Student: The target is a glutaredoxin family protein from Bacilli.

Target sequence: MKVLFYTKDHCSLCDDAMAFLYMLERDFHFDIEERDIYTNDTWLAEYQLRIPVVEVNGEQLDCEGMSYEALADLLKRAAHE

Starting antibody Fv: VH: QVQLVQSGAEVKKPGASVKVSCKGSGYSNTDLLEHWVRQAPGQRLEWIGEIFLLNLEAKYNQKFKGRVTLTVDISASTAYMELSSLRSEDTAVYYCARQDLKTIRIVLDIWGQGTLVTVSS VL: DVVMTQSPLSLPVTPGEPASISCRSSQSLRSFLGEYLLNWYLQKPGQSPQLLIYGASNRFSGVPDRFSGSGSGTDFTLKISRVEAEDVGVYYCMQSRHVPLTFGQGTKVEIK

Structure prediction before any mutation:
């Protein structure tokens, strides 16, 4: 499965989400596409108040709901699709 | 300053169970995974499983599935490993070891002193 | 399971001489960030293992600079530039990229 990760430099919450993905790579087979929101005006406009955002199969998890459990559940649901 | 202190050596008969404790000191949060690893005499280290202190979910090496249970008492900062249906080949030193989620790449950086479990008929 | 194979399994050394230990994995240990999830541990006689190197090449806090790690993909090396008497023990590589976590057989370093 393909995981989209909307992020930026100097973002501690983004670093935490990346740590979770590092651990989850042991359980799930996925490829990550990092999207630095400062390299694309559309991404910056949509995500600057929501990063980190992880998206799989059109379902998103943002900073408001980010946790290891929430991210694991997202990947688990995506693996069943 | 963080230190993992394990319970003392145990002698058990085949078919019994053993419960090893691992008390952490000097930490105040649950962003940790507690791993368990064993080493039979003259053998390599063998990973048993891990438990995430934040959500108390455990992951096991399939070799031990059905015989091992990992638990944590968060208020006491103590992790437990229980191994049931003991066999002579379970004779080993059992270690707890730590992974801090905030240091992503650093795995098993702090180890307990080990607990010798001897299974003899 | 990912098989970790160390070479040599026994390494007698003269103090002051260099030592080199090889570790090979049966699968790539590359994470999605391009790092290799390969650690090295030393177990001194009668002690618990202690971390030396993480992420293939990063020295853990307090580890002397005579220890260095290198490698990529499936092939990794631990080097000790000048072996000291306190370096005796069994060295293990361990991978944390795949579940279950797996260790090499160990390399016993001893003074000859």

None of these binders has been made or tested, so all structures and binding effects are predictions.

Numbering each chain sequentially, with H: for heavy, L: for light and no prefix for the target, what does L:leucine 37 to valine do?

Tutor: L:Leu37 rests against Tyr22. The substitution is computed to be neutral, so the starting sequence remains the working design. The shorter valine hardly reaches Tyr22, but H:Leu101 now meets that ring, which may compensate.

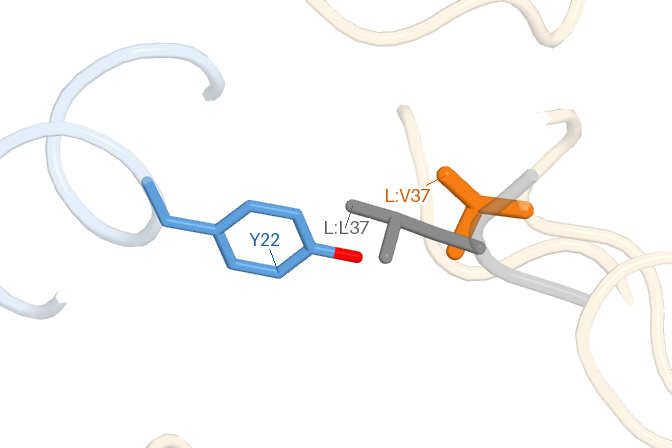
L:leucine 37 to valine beside Tyr22, with the old side chain gray, the new one orange and target residues blue. Each close-up shows one of several predicted models, with close polar atoms joined by dashes; the description keeps to bonds found in a majority of the models.

Student: What about H:isoleucine 104 to proline together with L:leucine 33 to arginine?

Tutor: H:Ile104 touches Ala19 and Tyr22, and L:Leu33 touches Met18 and Tyr22. The pair is computed to be favorable and enters the working design. Proline keeps only Tyr22, while arginine keeps both of leucine's partners and adds a salt bridge to Glu34. New hydrogen bonds include one from L:Glu35 to Tyr22, though L:Leu37 leaves that ring. Arginine plausibly fits because its long stem packs while its charged tip reaches the acid, but this variant cannot divide the credit.

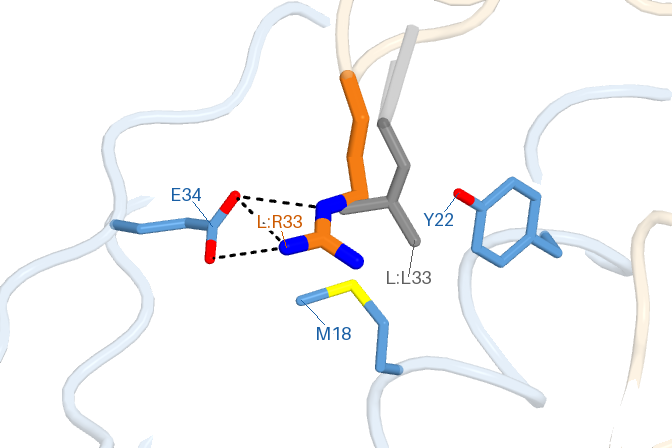
L:leucine 33 to arginine, with Met18, Tyr22 and Glu34.

Student: How do L:phenylalanine 32 to tyrosine and L:arginine 33 to tyrosine fare together?

Tutor: L:Phe32 nestles between a helix and a strand, among Met18, Leu21, Tyr22, Glu25, Phe30 and Ile32, and its backbone hydrogen-bonds to Glu25. L:Arg33 has the contacts just described. This variant is computed to be strongly unfavorable. L:Tyr32 shifts toward His29 and Asp31, leaving most of the hydrophobic patch, and L:Tyr33 offers no salt bridge to Glu34. Both losses probably matter.

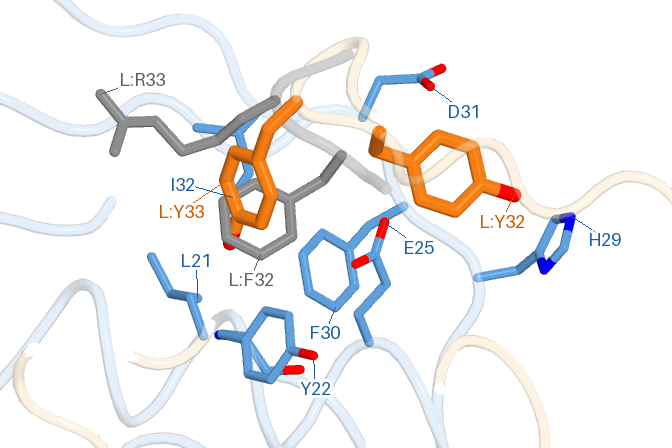
L:phenylalanine 32 to tyrosine and L:arginine 33 to tyrosine, with Leu21, Tyr22, Glu25 and His29 through Ile32.

Student: And H:aspartate 31 to leucine?

Tutor: H:Asp31 lies close to Asp16, another negative charge. The change is computed to be favorable and is carried forward. Leucine lies against Asp16 and Phe20. Trading charge repulsion for nonpolar contact likely outweighs the hydrogen bonds lost elsewhere, and L:Arg33 also gains one to Tyr22.

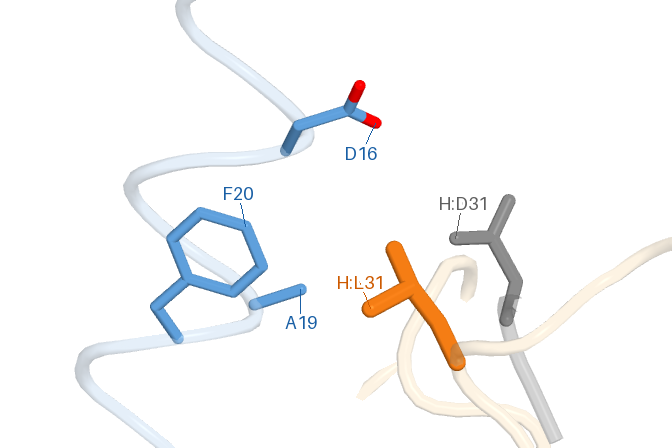
H:aspartate 31 to leucine, with Asp16, Ala19 and Phe20.

Student: What happens with L:phenylalanine 32 to proline?

Tutor: The phenylalanine still fills its patch between helix and strand, and replacing it is computed to be unfavorable. Proline touches Glu25, Phe30 and Ile32 and makes a backbone hydrogen bond with Ile32, but loses Met18, Leu21, Tyr22 and the bond to Glu25. It is probably too small to span the patch, and it has no backbone NH to donate.

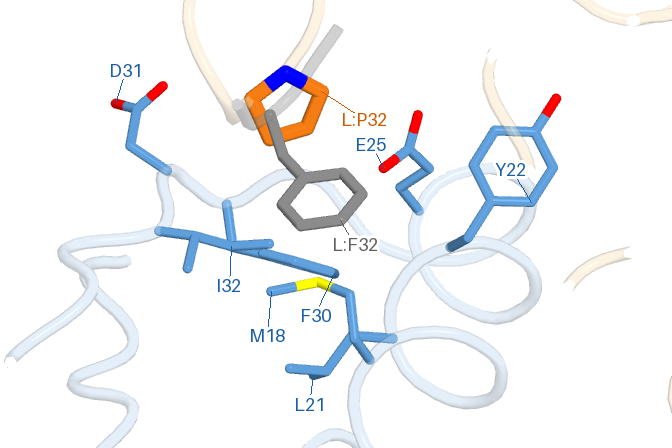
L:phenylalanine 32 to proline, with Met18, Leu21, Tyr22, Glu25, Phe30 and Ile32.

Student: What about L:arginine 97 to asparagine?

Tutor: L:Arg97 leans on Glu25 and forms a salt bridge with it. The effect is computed to be neutral, and arginine stays. Asparagine only grazes Glu25, suggesting that the bridge adds little net benefit, as is common when water competes for charged groups.

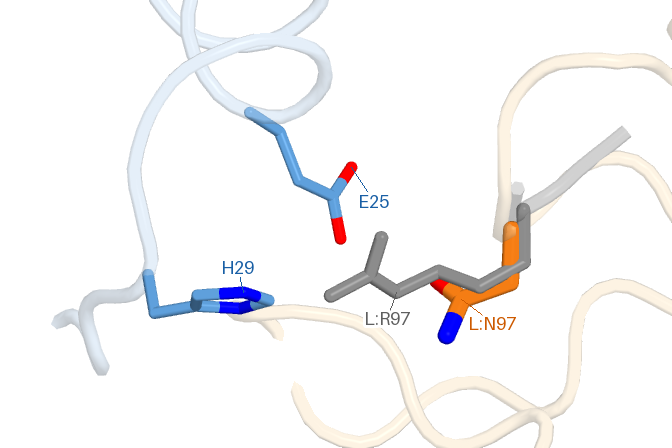
L:arginine 97 to asparagine, with Glu25 and His29.

Student: And L:phenylalanine 32 to tyrosine on its own?

Tutor: The original ring sits among nonpolar side chains, including Leu21, Phe30 and Ile32. Adding the hydroxyl is computed to be unfavorable. Tyrosine keeps the same neighbors and even hydrogen-bonds to the Met18 backbone. However, Tyr22 loses its bonds to L:Arg33 and L:Glu35 and meets H:Gln99 and H:Leu101 instead. That rearrangement, or the cost of burying a polar group, may explain the result.

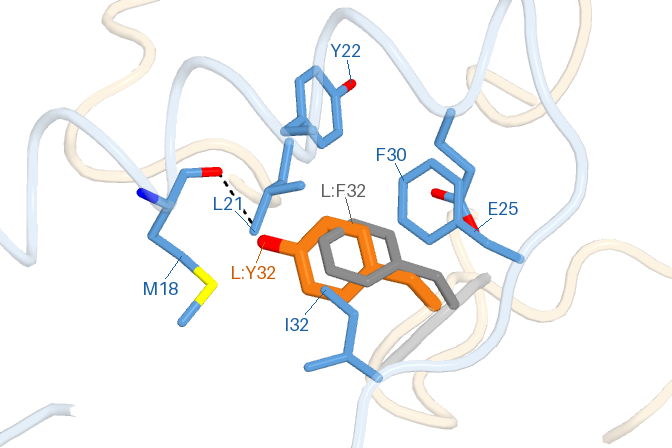
L:phenylalanine 32 to tyrosine, with Met18, Leu21, Tyr22, Glu25, Phe30 and Ile32.

Student: What does H:phenylalanine 52 to asparagine do?

Tutor: H:Phe52, in the second heavy-chain binding loop, presses against Met23 and Tyr68. This substitution is computed to be unfavorable. Asparagine scarcely reaches either, and H:Leu33 also loses Met23. A small polar side chain seems a poor cover for this hydrophobic surface.

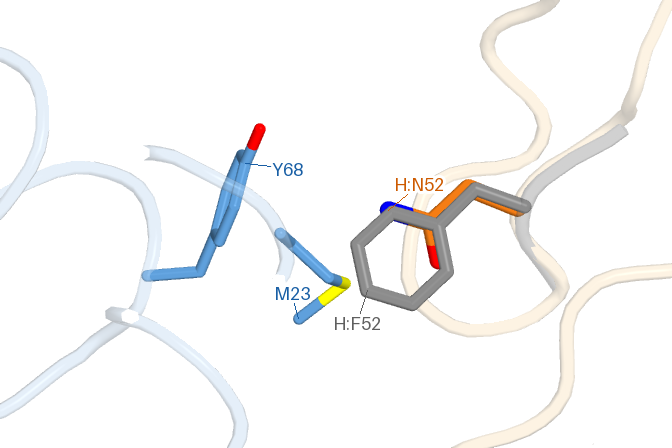
H:phenylalanine 52 to asparagine, with Met23 and Tyr68.

Student: How about H:leucine 108 to glycine with L:phenylalanine 32 to isoleucine?

Tutor: H:Leu108 has no consistent target contact, whereas L:Phe32 occupies the hydrophobic patch. Together the changes are computed to be neutral, and neither is kept. H:Gly108 also stays clear of the target. Isoleucine gives up Met18 but retains the other neighbors and the backbone bond to Glu25. In this pairing at least, nonpolar bulk appears sufficient without an aromatic ring.

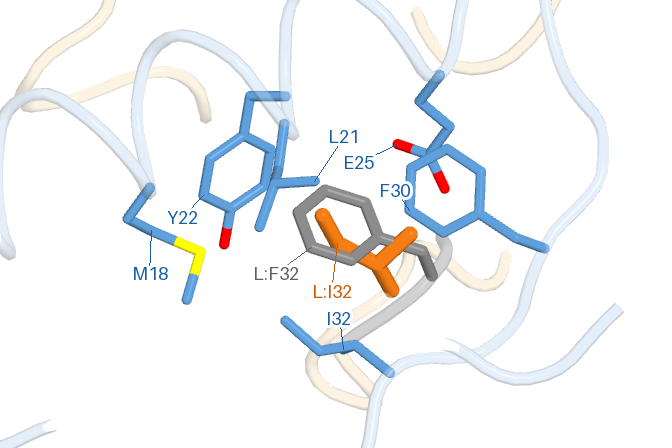
L:phenylalanine 32 to isoleucine, with Met18, Leu21, Tyr22, Glu25, Phe30 and Ile32.

Student: And L:leucine 37 to isoleucine?

Tutor: In the working design, L:Leu37 just brushes Glu25. The swap is computed to be neutral, so leucine remains. Isoleucine makes no lasting target contact, consistent with a peripheral position that tolerates similar side chains.

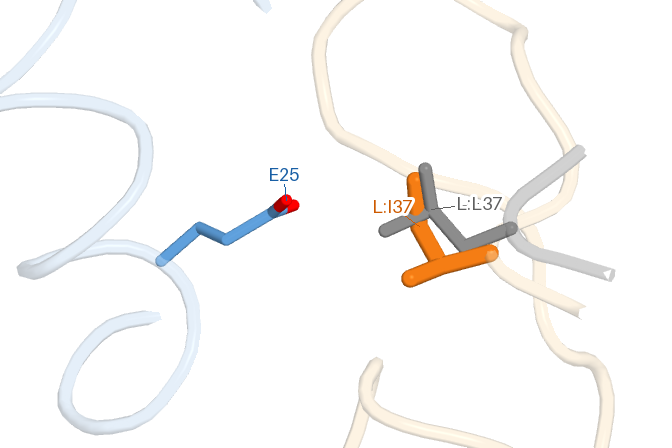
L:leucine 37 to isoleucine, with Glu25.

Student: What of L:arginine 33 to tryptophan plus L:valine 99 to tryptophan?

Tutor: L:Arg33 touches Met18, Tyr22 and Ile32, hydrogen-bonds to Tyr22 and pairs with Glu34. L:Val99 sits against Arg26. The combination is computed to be strongly unfavorable. L:Trp33 touches more of the target and L:Trp99 adds a hydrogen bond to Asp27, but the Glu34 salt bridge disappears, L:Phe32 loses Met18 and H:Leu54 loses Tyr68. The large rings may gain their contacts at the expense of the surrounding fit.

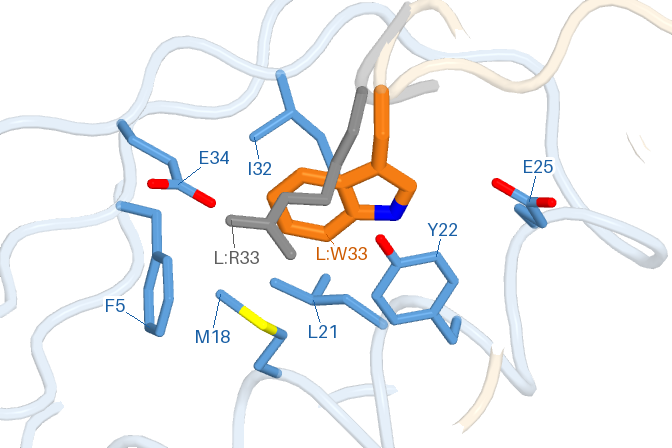
L:arginine 33 to tryptophan, with Met18, Leu21, Tyr22, Glu25, Ile32 and Glu34.

Student: And H:leucine 101 to tryptophan with L:valine 99 to phenylalanine?

Tutor: These residues contact Met23 and Arg26, respectively. The variant is computed to be unfavorable. H:Trp101 leaves Met23 for Asp16 and Phe20, while L:Phe99 stays on Arg26, and H:Leu54 again loses Tyr68. Poorer coverage of Met23 could be responsible, as could extra bulk beside Arg26.

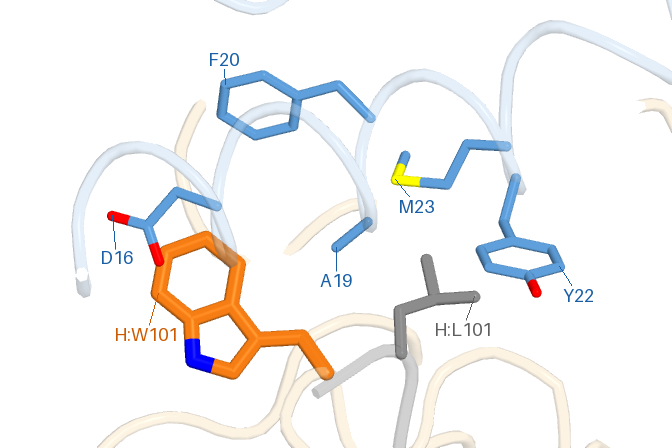
H:leucine 101 to tryptophan, with Asp16, Ala19, Phe20, Tyr22 and Met23.

Student: What about H:serine 28 to threonine and L:glutamate 35 to aspartate?

Tutor: H:Ser28 has no stable partner on the target, and L:Glu35 hydrogen-bonds to Tyr22. The pair is computed to be neutral and is not adopted. Threonine gains no contact and the shorter acid still bonds to Tyr22, which likely explains the similar result, although L:Arg33 loses its own bond there.

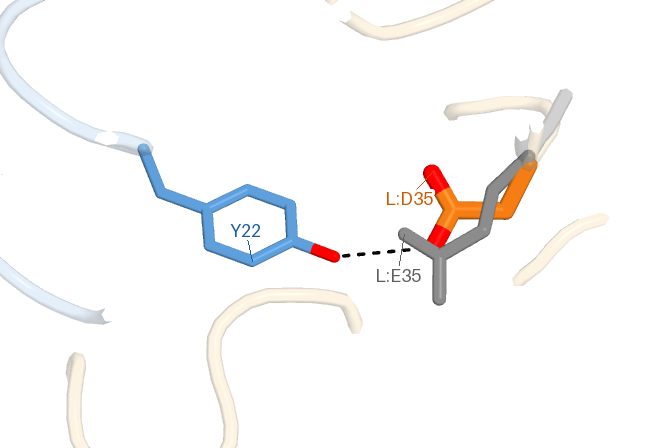
L:glutamate 35 to aspartate, with Tyr22.

Student: How do H:arginine 105 to leucine and L:leucine 101 to phenylalanine fare?

Tutor: H:Arg105 only skims Tyr22, and L:Leu101 makes no persistent target contact. This combination is computed to be favorable, and both join the working design. The new residues remain marginal, H:Leu105 near Tyr22 and L:Phe101 near Arg26. L:Glu35 gains packing against Tyr22, while H:Leu31 loses Asp16. These contacts do not clearly explain the gain.

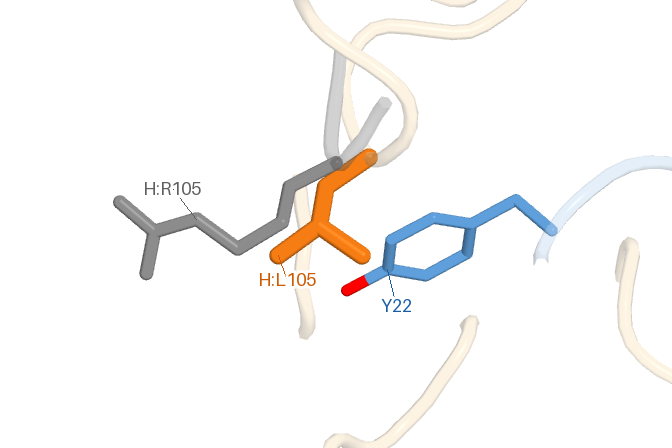
H:arginine 105 to leucine, with Tyr22.

Student: And H:phenylalanine 52 to tyrosine with H:leucine 105 to tyrosine?

Tutor: H:Phe52 covers Met23 and Tyr68, while H:Leu105 grazes Tyr22. The result is computed to be strongly unfavorable. H:Tyr52 largely withdraws from both partners, H:Tyr105 finds none, and L:Val99 loses Arg26. The hydroxyl of H:Tyr52 may suit that nonpolar surface poorly, though the other substitution could share the blame.

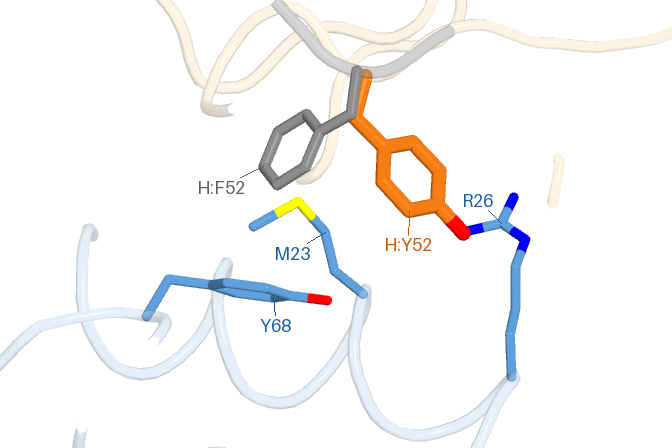
H:phenylalanine 52 to tyrosine, with Met23, Arg26 and Tyr68.

Student: What does L:arginine 33 to phenylalanine do?

Tutor: L:Arg33 lies along Met18 and Tyr22, hydrogen-bonding to Tyr22 and pairing with Glu34. Its replacement is computed to be unfavorable. Phenylalanine retains only the packing against Tyr22, and neighboring L:Phe32 loses a backbone hydrogen bond with Ile32. This single substitution supports the idea that the site rewards arginine's combination of reach and charge.

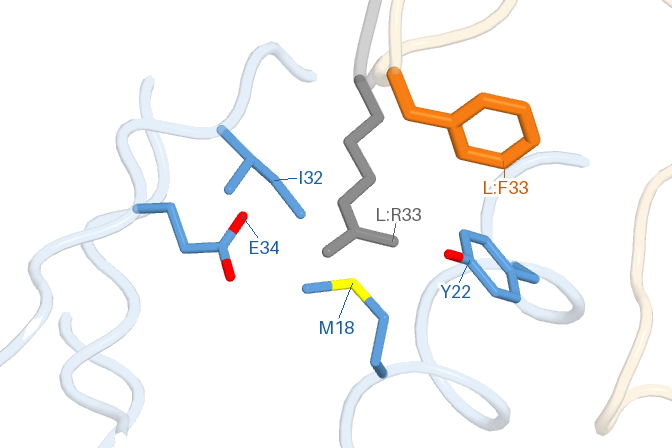
L:arginine 33 to phenylalanine, with Met18, Tyr22, Ile32 and Glu34.

Student: Which design comes out best overall?

Tutor: It is the working design carrying H:Leu31, H:Pro104, H:Leu105, L:Arg33 and L:Phe101. Relative to the start, this set is computed to be strongly favorable, and the interface is predicted with confidence.

Its sequence is: VH: QVQLVQSGAEVKKPGASVKVSCKGSGYSNTLLLEHWVRQAPGQRLEWIGEIFLLNLEAKYNQKFKGRVTLTVDISASTAYMELSSLRSEDTAVYYCARQDLKTPLIVLDIWGQGTLVTVSS VL: DVVMTQSPLSLPVTPGEPASISCRSSQSLRSFRGEYLLNWYLQKPGQSPQLLIYGASNRFSGVPDRFSGSGSGTDFTLKISRVEAEDVGVYYCMQSRHVPFTFGQGTKVEIK

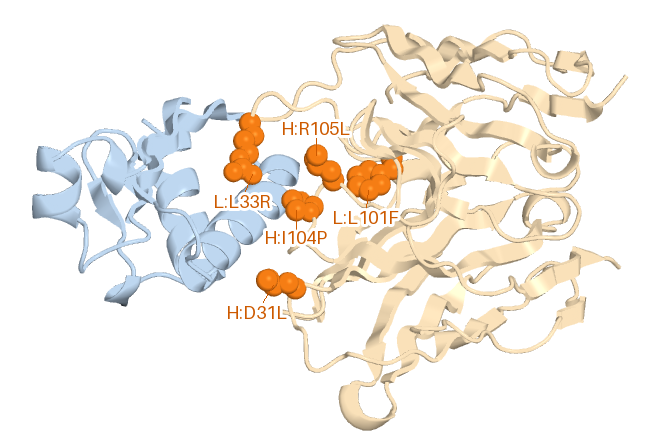
The whole final complex, with the target pale blue, the binder pale orange and side chains that differ from the start as orange spheres.

Student: So what does this target want from a binder?

Tutor: The predictions favor nonpolar coverage of the helical face from Met18 to Met23, bordered by complementary charges. On the light chain, they favor a sizable hydrophobic residue at L:32, with isoleucine apparently able to stand in for phenylalanine, arginine at L:33 to reach Glu34, and either acid at L:35 for Tyr22. On the heavy chain, they favor leucine at H:31 beside Phe20 and phenylalanine at H:52 against Met23 and Tyr68. H:Leu33, H:Leu101 and H:Pro104 extend the modelled packing. Salt bridges join H:Glu50 to Arg26, H:Lys59 to Asp27 and H:Lys102 to Asp16, though no variant tests them directly. L:37 and L:97 tolerate the changes examined.

The predictions disfavor an acid next to Asp16, polar side chains at L:32 or H:52, proline at L:32 and aromatic replacements for L:Arg33. Large rings at H:101 and L:99 also look unhelpful, although that evidence comes only from paired substitutions.